# Mutating a minibinder against a bacterial DUF1643 domain-containing protein

Target: MLRTAVLSADLRYRYRLERTWGEQRPPALFVMLNPSTADAAVDDPTIRRCCGFAKAWGHGGLVVVNLFAFRATDPRDLFTADDPVGPDNDRHLIEAASVAEVVVAAWGAQAPAWRVEQVLPQLGERVVALALTKAGHPRHPLYLPASSQPAPWPAAKTRSRP

Starting binder: MSEKERELMAYLRELGRKVNVLIEIRYEDGKETLFIIDRKRKDEEEIKRFLRKFVKFKVDPERGVIEIPLEDLE

Co-folded model of the target and the binder:
Amino acid sequence: MLRTAVLSADLRYRYRLERTWGEQRPPALFVMLNPSTADAAVDDPTIRRCCGFAKAWGHGGLVVVNLFAFRATDPRDLFTADDPVGPDNDRHLIEAASVAEVVVAAWGAQAPAWRVEQVLPQLGERVVALALTKAGHPRHPLYLPASSQPAPWPAAKTRSRP
Amino acid sequence: MSEKERELMAYLRELGRKVNVLIEIRYEDGKETLFIIDRKRKDEEEIKRFLRKFVKFKVDPERGVIEIPLEDLE
Repeated sequence: MLRTAVLSADLRYRYRLERTWGEQRPPALFVMLNPSTADAAVDDPTIRRCCGFAKAWGHGGLVVVNLFAFRATDPRDLFTADDPVGPDNDRHLIEAASVAEVVVAAWGAQAPAWRVEQVLPQLGERVVALALTKAGHPRHPLYLPASSQPAPWPAAKTRSRP
Repeated sequence: MSEKERELMAYLRELGRKVNVLIEIRYEDGKETLFIIDRKRKDEEEIKRFLRKFVKFKVDPERGVIEIPLEDLE
């Protein structure tokens, strides 16, 4: 298995994490809130769960990008950082989305609307979510059942729907 | 993590406070490789001068990145 991570040299940002186990289909892309401690060598429970979903769907790999590239376990630290997005993050987001067969929105309820509004248009037309919060946010994949099924998200605007 | 690997990461951390370089860490077949990506190509010679005294590395001329096989750090 090939495992990679792209970070800022000061290690404060993780822009991209990859796992590759096959060549049959392009990797599934997950877009989450921000990285925690996982890196090239170490999977956390979230990365393991995302790999499980990607494998179940027949993808040859996983790519993880985030709304914010700043590495923090506690969201309070994320939102007090000087630049939580990171100077290179939008480039990594756009590049990953441009080649993905499926883009899974999974950033949870704490994602601020201003950032979602900046990023969502860049993710293309094939965005899905595995589950939604009560308020309609795409849920983080940790603790979702392995049987969770992706559905288009946002739900396709029903054209001229009342 | 080896002492040399810790020293390399500390150097890159201090460098990253001053210049906009990225690192890529790759693990494949039990081998760990670090790539240094200097997008502006301004600091390559300084980085190479440090590395020559410290570790073995390769330069990928097509991509302009510096490759450090971490197994060689011992």

Every structure and every effect on binding described here is computed rather than measured.

## The binder's first strand and helix

How does Leu12Tyr + Val21Ser + Tyr27Val rate: helpful, harmful or neutral? Binder Leu12 grazes target Ala9, Val21 shares a backbone hydrogen bond with that alanine, and Tyr27 both packs against target Arg3 and bonds to its backbone.

Prediction: It hurts, so the starting design remains the running best. Tyr12 reaches Ala9, and Val27 keeps the backbone bond while shifting its packing to target Ala40. Ser21 loses its bond, which may loosen the pairing of the two chains.

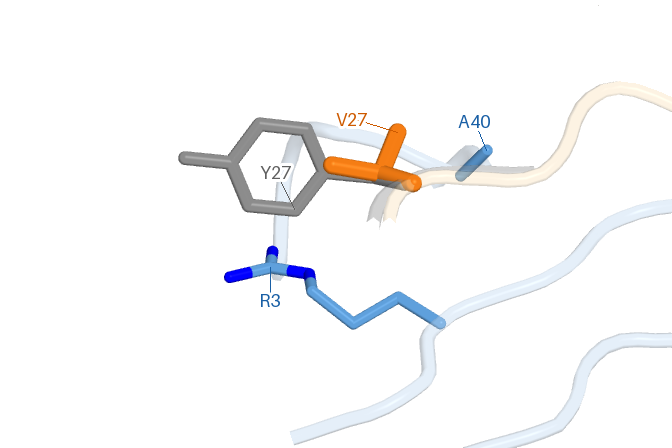
Tyr27Val beside target Arg3 and Ala40, with the old side chain gray, the new one orange and the target's residues blue. The close-ups each come from a single predicted structure, whose polar contacts are dashed; some don't hold up in repeat predictions, and the text doesn't count them.

Is Gly16Tyr + Ile25His + Asp29Trp an upgrade or a downgrade? Gly16 skims target Ala9 and Asp10, and Asp29 skims target Met1. Ile25 pairs its backbone with target Ala5 and leans on target Ala40.

Prediction: A steep downgrade, with no reliable placement of the binder. Tyrosine may not fit where glycine sat, and polar histidine may suit the nonpolar site poorly.

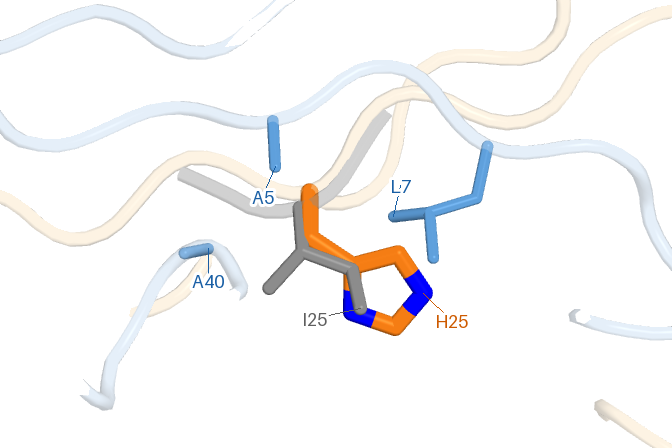
Ile25His with target Ala5, Leu7 and Ala40.

Is Ile23Leu + Glu24Lys + Ile25Phe bad news for binding? Ile23 bonds to the backbone of target Leu7 and packs against it and Ala9. Glu24 rests on target Val6, and Ile25 on target Ala40.

Prediction: No, it is good news, and this mutant becomes the running best. The backbone bonds hold. Leu23 stops packing against Leu7, while Phe25 turns from Ala40 to cover it. Lys24 adds target Thr4, and binder Tyr27 gains target Ala41. The aromatic ring plausibly suits the exposed leucine, though no mutation is tested alone.

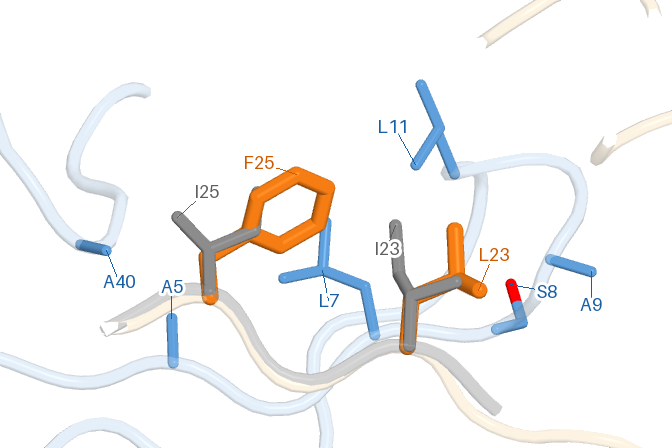
Ile23Leu and Ile25Phe near target Ala5, Leu7, Ala9 and Ala40.

Is Leu23Val + Tyr27Ile + Lys48Met a neutral change? Leu23 packs against target Ala9, and Tyr27 against target Arg3 and Ala41. Lys48, in the second helix, has no lasting target contact.

Prediction: No, it is beneficial, and all three carry forward. Val23 restores packing with target Leu7, Ile27 covers target Ala40 and Ala41, and Met48 stays clear. Binder Leu22 gains target Asp88, while Arg13 leaves target Asp10. Valine and isoleucine favor strands, which may steady the pairing.

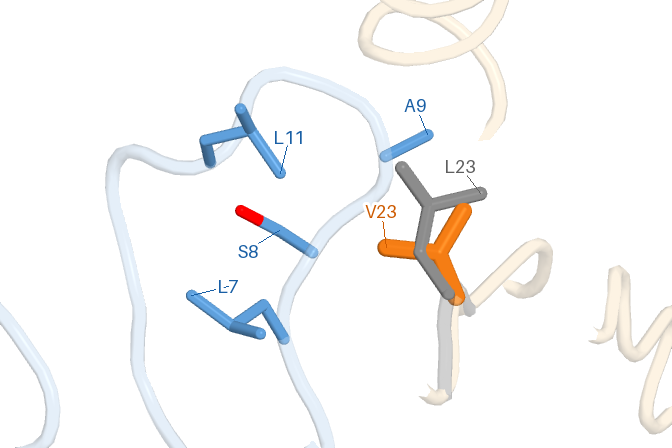
Leu23Val beside target Leu7, Ser8, Ala9 and Leu11.

## Along the paired strands

Does Leu22Phe + Ile27Ala + Glu28Lys strengthen or weaken the complex? Leu22 touches target Val6, Tyr15 and Asp88, Ile27 covers target Ala40 and Ala41, and Glu28 lies against target Leu2.

Prediction: It weakens it. Lys28 keeps Leu2, but Phe22 loses Val6, and Ala27 retains only its backbone bond. The lost nonpolar packing is a likely cause.

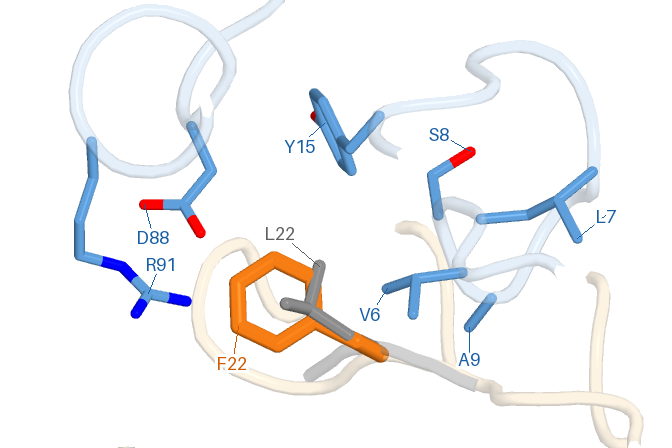
Leu22Phe among target Val6, Tyr15, Asp88 and Arg91.

What is the binding consequence of Val23Gln + Phe25Tyr + Arg39Gln? Val23 packs against target Leu7 and Ala9, and Phe25 against target Leu7 and Leu11. Binder Arg39 forms a salt bridge with target Asp88, close to the like-charged target Arg91.

Prediction: Greatly reduced binding. Gln23 reaches Leu11 and bonds to the Ala9 backbone, Gln39 hydrogen-bonds to Asp88 and Arg91, and binder Asn20 bonds to Asp88. Yet Tyr25 loses both leucines, and binder Leu22 leaves Asp88. The new hydrogen bonds apparently cannot repay putting polar groups on a greasy patch.

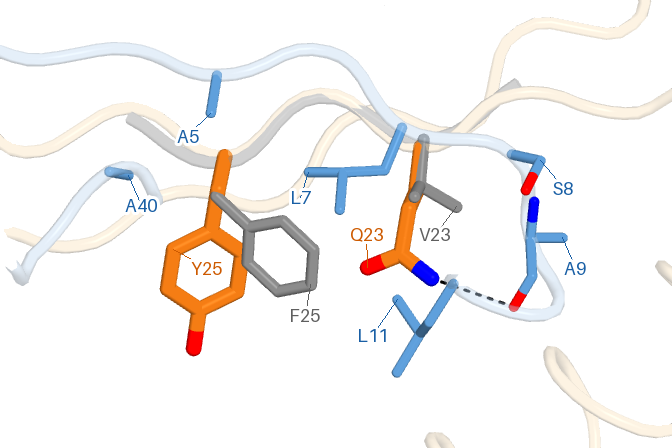
Val23Gln and Phe25Tyr near target Ala5, Leu7, Ala9 and Leu11.

Does Leu22Tyr + Phe25Ile + Asp29Asn help, hurt or do neither? Leu22 meets target Val6, Tyr15 and Asp88, Phe25 covers target Leu7 and Leu11, and Asp29 brushes target Met1.

Prediction: It hurts. Tyr22 keeps only Val6, Ile25 swaps the leucines for target Ala40, and Asn29 remains marginal. This fits a preference for phenylalanine at 25, although the ring at 22 may share the blame.

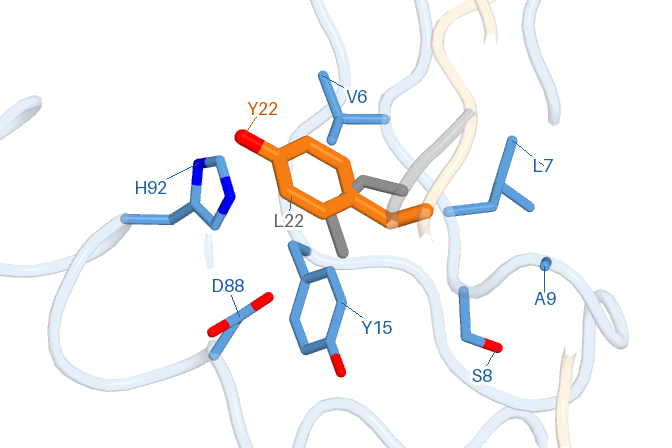
Leu22Tyr among target Val6, Tyr15, Asp88 and His92.

## The binder's body and its contact face

Is Phe50Asp + Glu71Asn an upgrade or a downgrade? Neither Phe50, in the second helix, nor Glu71, in a loop, makes steady contact with the target.

Prediction: An upgrade, giving a new running best. The replacements also stay away from the target, so contacts do not explain the gain.

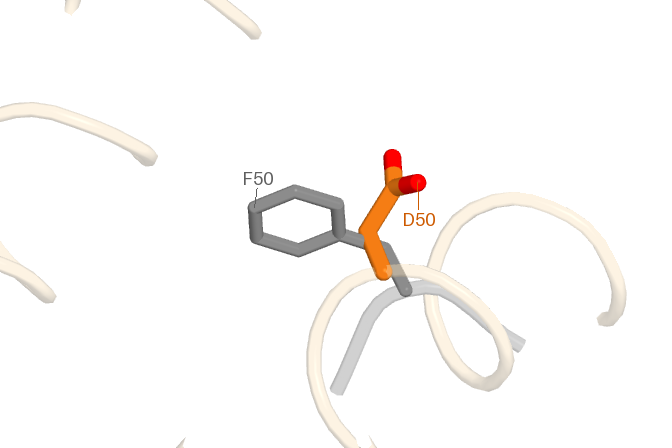
Phe50Asp, with no target residue near enough to draw.

Is Gly16Met + Arg26Tyr + Ile27Gly bad news? Gly16 lies just beside target Ala9 and Asp10. Arg26 packs against target Leu2 and Thr4, and Ile27 against target Arg3, Ala40 and Ala41.

Prediction: Yes, very bad news, and the binder's position becomes uncertain. Glycine at 27 removes a packing side chain and probably makes the strand floppier, while a larger residue at 16 may again crowd the target.

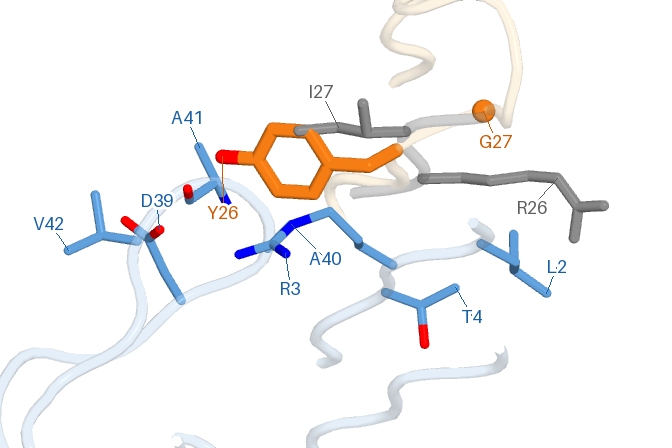
Ile27Gly and Arg26Tyr laid onto the earlier design's pose, near target Leu2, Arg3, Thr4, Ala40 and Ala41.

Is Val23Ile + Arg26Ser + Asp29Leu neutral? Val23 sits on target Leu7 and Ala9, Arg26 spans target Leu2 and Thr4, and Asp29 grazes target Met1.

Prediction: No, it is highly detrimental. Ile23 gains target Leu11 as binder Phe25 loses it, and Leu29 adds little. Ser26 hardly reaches the target, suggesting that arginine's long side chain provides useful packing.

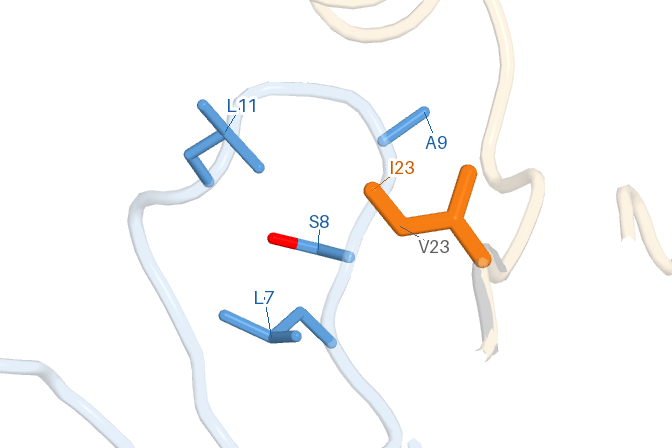
Val23Ile beside target Leu7, Ala9 and Leu11.

## The strand and its neighboring loops

Does Leu22Val + Glu28Arg + Arg39Glu strengthen or weaken the complex? Leu22 contacts target Val6, Tyr15 and Asp88, Glu28 contacts target Leu2, and Arg39 bridges to target Asp88 beside Arg91.

Prediction: It does neither to any clear degree, and the running best stands. Val22 loses most of its packing, Arg28 keeps Leu2, and Glu39 forms a salt bridge with Arg91 instead. Relief of charge repulsion may offset the lost packing.

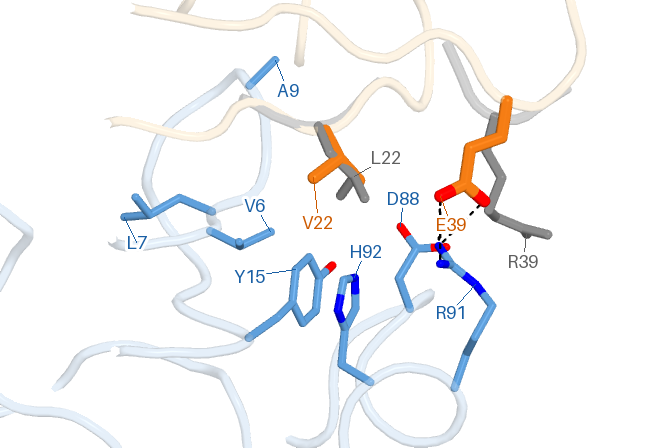
Leu22Val and Arg39Glu near target Val6, Tyr15, Asp88 and Arg91.

What does Arg13Met + Val21Ala + Val23Thr do to binding? Arg13 skims target Ala9, Asp10 and Leu11, Val21 bonds to the Ala9 backbone, and Val23 packs against Ala9 and target Leu7.

Prediction: Binding is sharply reduced. Met13 gains packing with Asp10 and Leu11, and Ala21 keeps the backbone bond. Thr23 bonds to the backbone of target Ser8 but stops packing against Leu7, and binder Leu22 loses target Val6. As with glutamine, a polar group at 23 seems a poor trade.

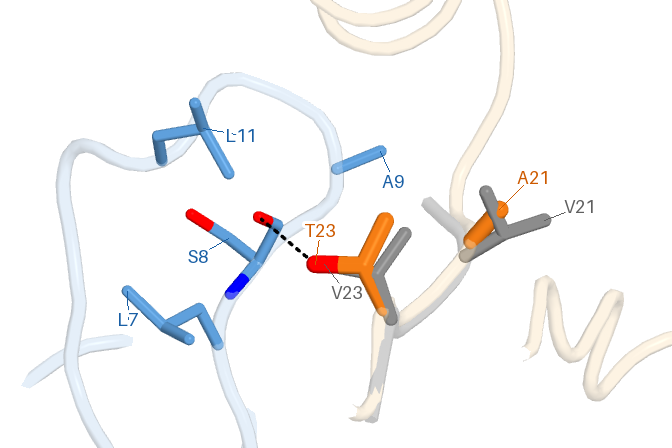
Val23Thr and Val21Ala beside target Leu7, Ser8 and Ala9.

Is Leu12Tyr + Asn20Arg + Glu28Lys helpful, harmful or neutral? Leu12 brushes target Ala9 and Asp10, Asn20 brushes target Pro87 and Asp88, and Glu28 rests on target Leu2.

Prediction: Very harmful, with no dependable binding mode. Both mutants carrying Tyr12 fare poorly, hinting at limited room there, but the other mutations could be responsible.

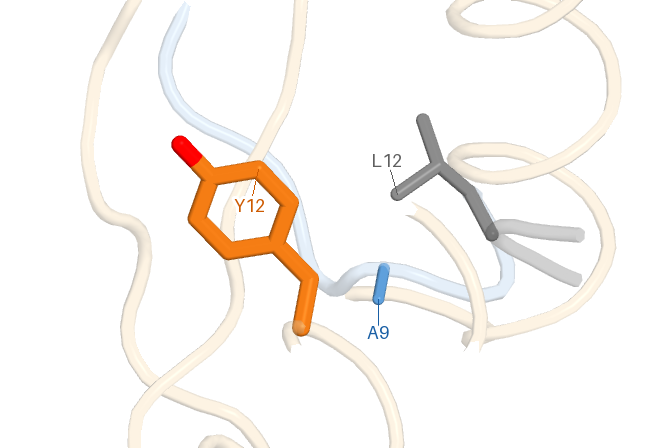
Leu12Tyr laid onto the earlier design's pose beside target Ala9.

Is Phe25Trp + Arg26Glu + Glu28Ile an upgrade or a downgrade? Phe25 covers target Leu7 and Leu11, Arg26 covers target Leu2 and Thr4, and Glu28 also touches Leu2.

Prediction: A major downgrade, leaving the docking unresolved. Tryptophan may be too bulky for the site, and glutamate may not reproduce arginine's reach.

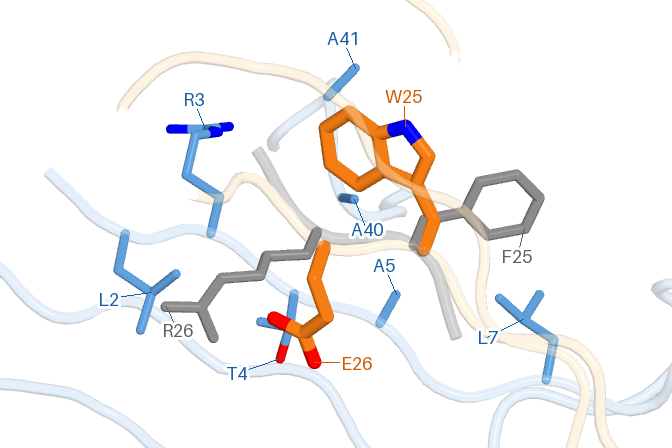
Phe25Trp and Arg26Glu laid onto the earlier design's pose, near target Leu2, Thr4 and Leu7.

## The first helix and the adjoining strand

Is Met1Pro + Leu12Ser + Asp43Tyr bad news? Leu12 only grazes target Ala9 and Asp10, while binder Met1 and Asp43 have no stable target contacts.

Prediction: No, it is good news, and this becomes the running best. Ser12 hydrogen-bonds to the Ala9 backbone, while Pro1 and Tyr43 remain off the interface. Binder Arg13 gains target Leu11 as Phe25 loses it, and Asn20 bonds to target Asp88. A small hydroxyl-bearing residue may let the helix settle against the target's loop, though its effect is not isolated.

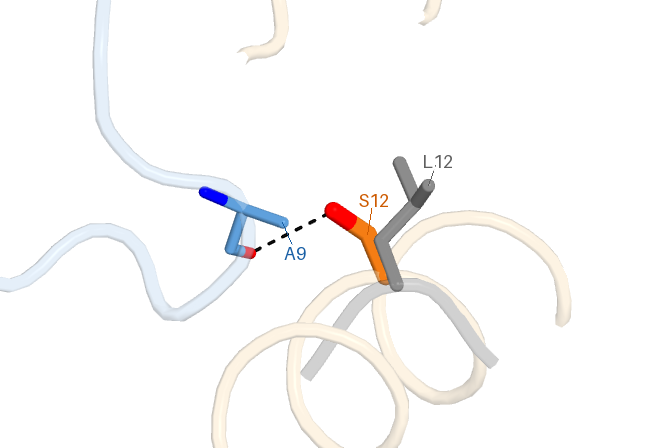
Leu12Ser beside target Ala9.

Is Arg13Tyr + Lys24Arg + Glu28Asp neutral? Arg13 packs against target Leu11, Lys24 against target Thr4 and Val6, and Glu28 against target Leu2.

Prediction: No, it is severely detrimental, and no convincing complex emerges. Two of these mutations preserve charge, so side-chain shape may matter, but the cause is unclear.

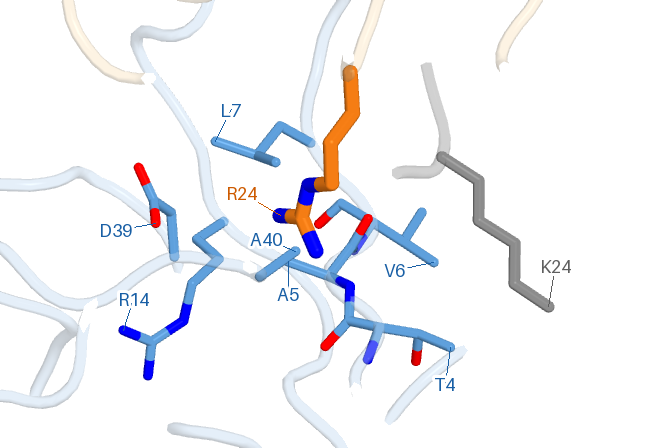
Lys24Arg laid onto the earlier design's pose, near target Thr4, Val6 and Arg14.

Does Phe25Leu + Ile27Trp + Glu28Lys strengthen or weaken the complex? Phe25 rests on target Leu7, Ile27 on target Ala40 and Ala41, and Glu28 on target Leu2.

Prediction: It weakens it greatly, and the binder cannot be placed with confidence. Leucine may cover Leu7 less well, and tryptophan may overfill the space by the alanines.

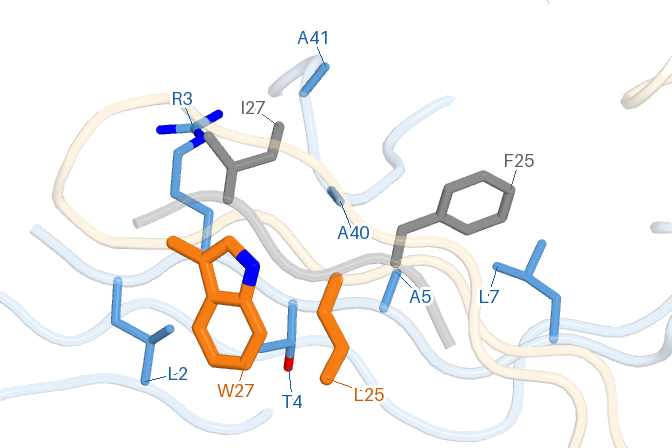
Phe25Leu and Ile27Trp laid onto the earlier design's pose, near target Leu7, Ala40 and Ala41.

## What the target wants

The best design overall is the mutant that adds Met1Pro + Leu12Ser + Asp43Tyr. It is predicted to bind far better than the start, with a confidently modelled interface.

Final binder: PSEKERELMAYSRELGRKVNVLVKFRIEDGKETLFIIDRKRKYEEEIMRDLRKFVKFKVDPERGVIEIPLNDLE

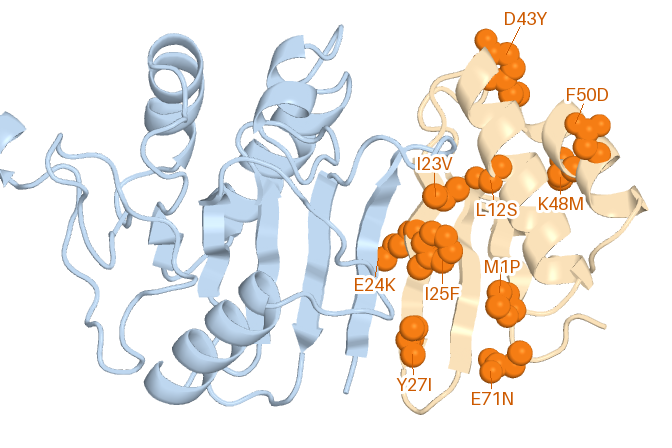
The whole final complex, target pale blue and binder pale orange, with side chains that differ from the start as orange spheres.

The predictions favor strand pairing, with the backbones of binder residues 21, 23, 25 and 27 bonded to target Ala9, Leu7, Ala5 and Arg3. Their side chains do best when nonpolar: valine at 21 and 23, phenylalanine at 25 over target Leu7, and isoleucine at 27 against target Ala40 and Ala41.

Between them, the favored pattern has leucine at 22 on target Val6 and Tyr15, then long lysine, arginine and glutamate side chains at 24, 26 and 28 across target Val6, Thr4 and Leu2. Small residues at 12 and 16 appear to suit the target's Ala9 loop. Binder position 39 may accept either charge, pairing with target Asp88 or Arg91.

The predictions argue against polar residues at 23 and 25, rings at 22, very small residues or tryptophan at 27, and bulk at 12 or 16. Because the mutations come in groups, each of these preferences is an inference.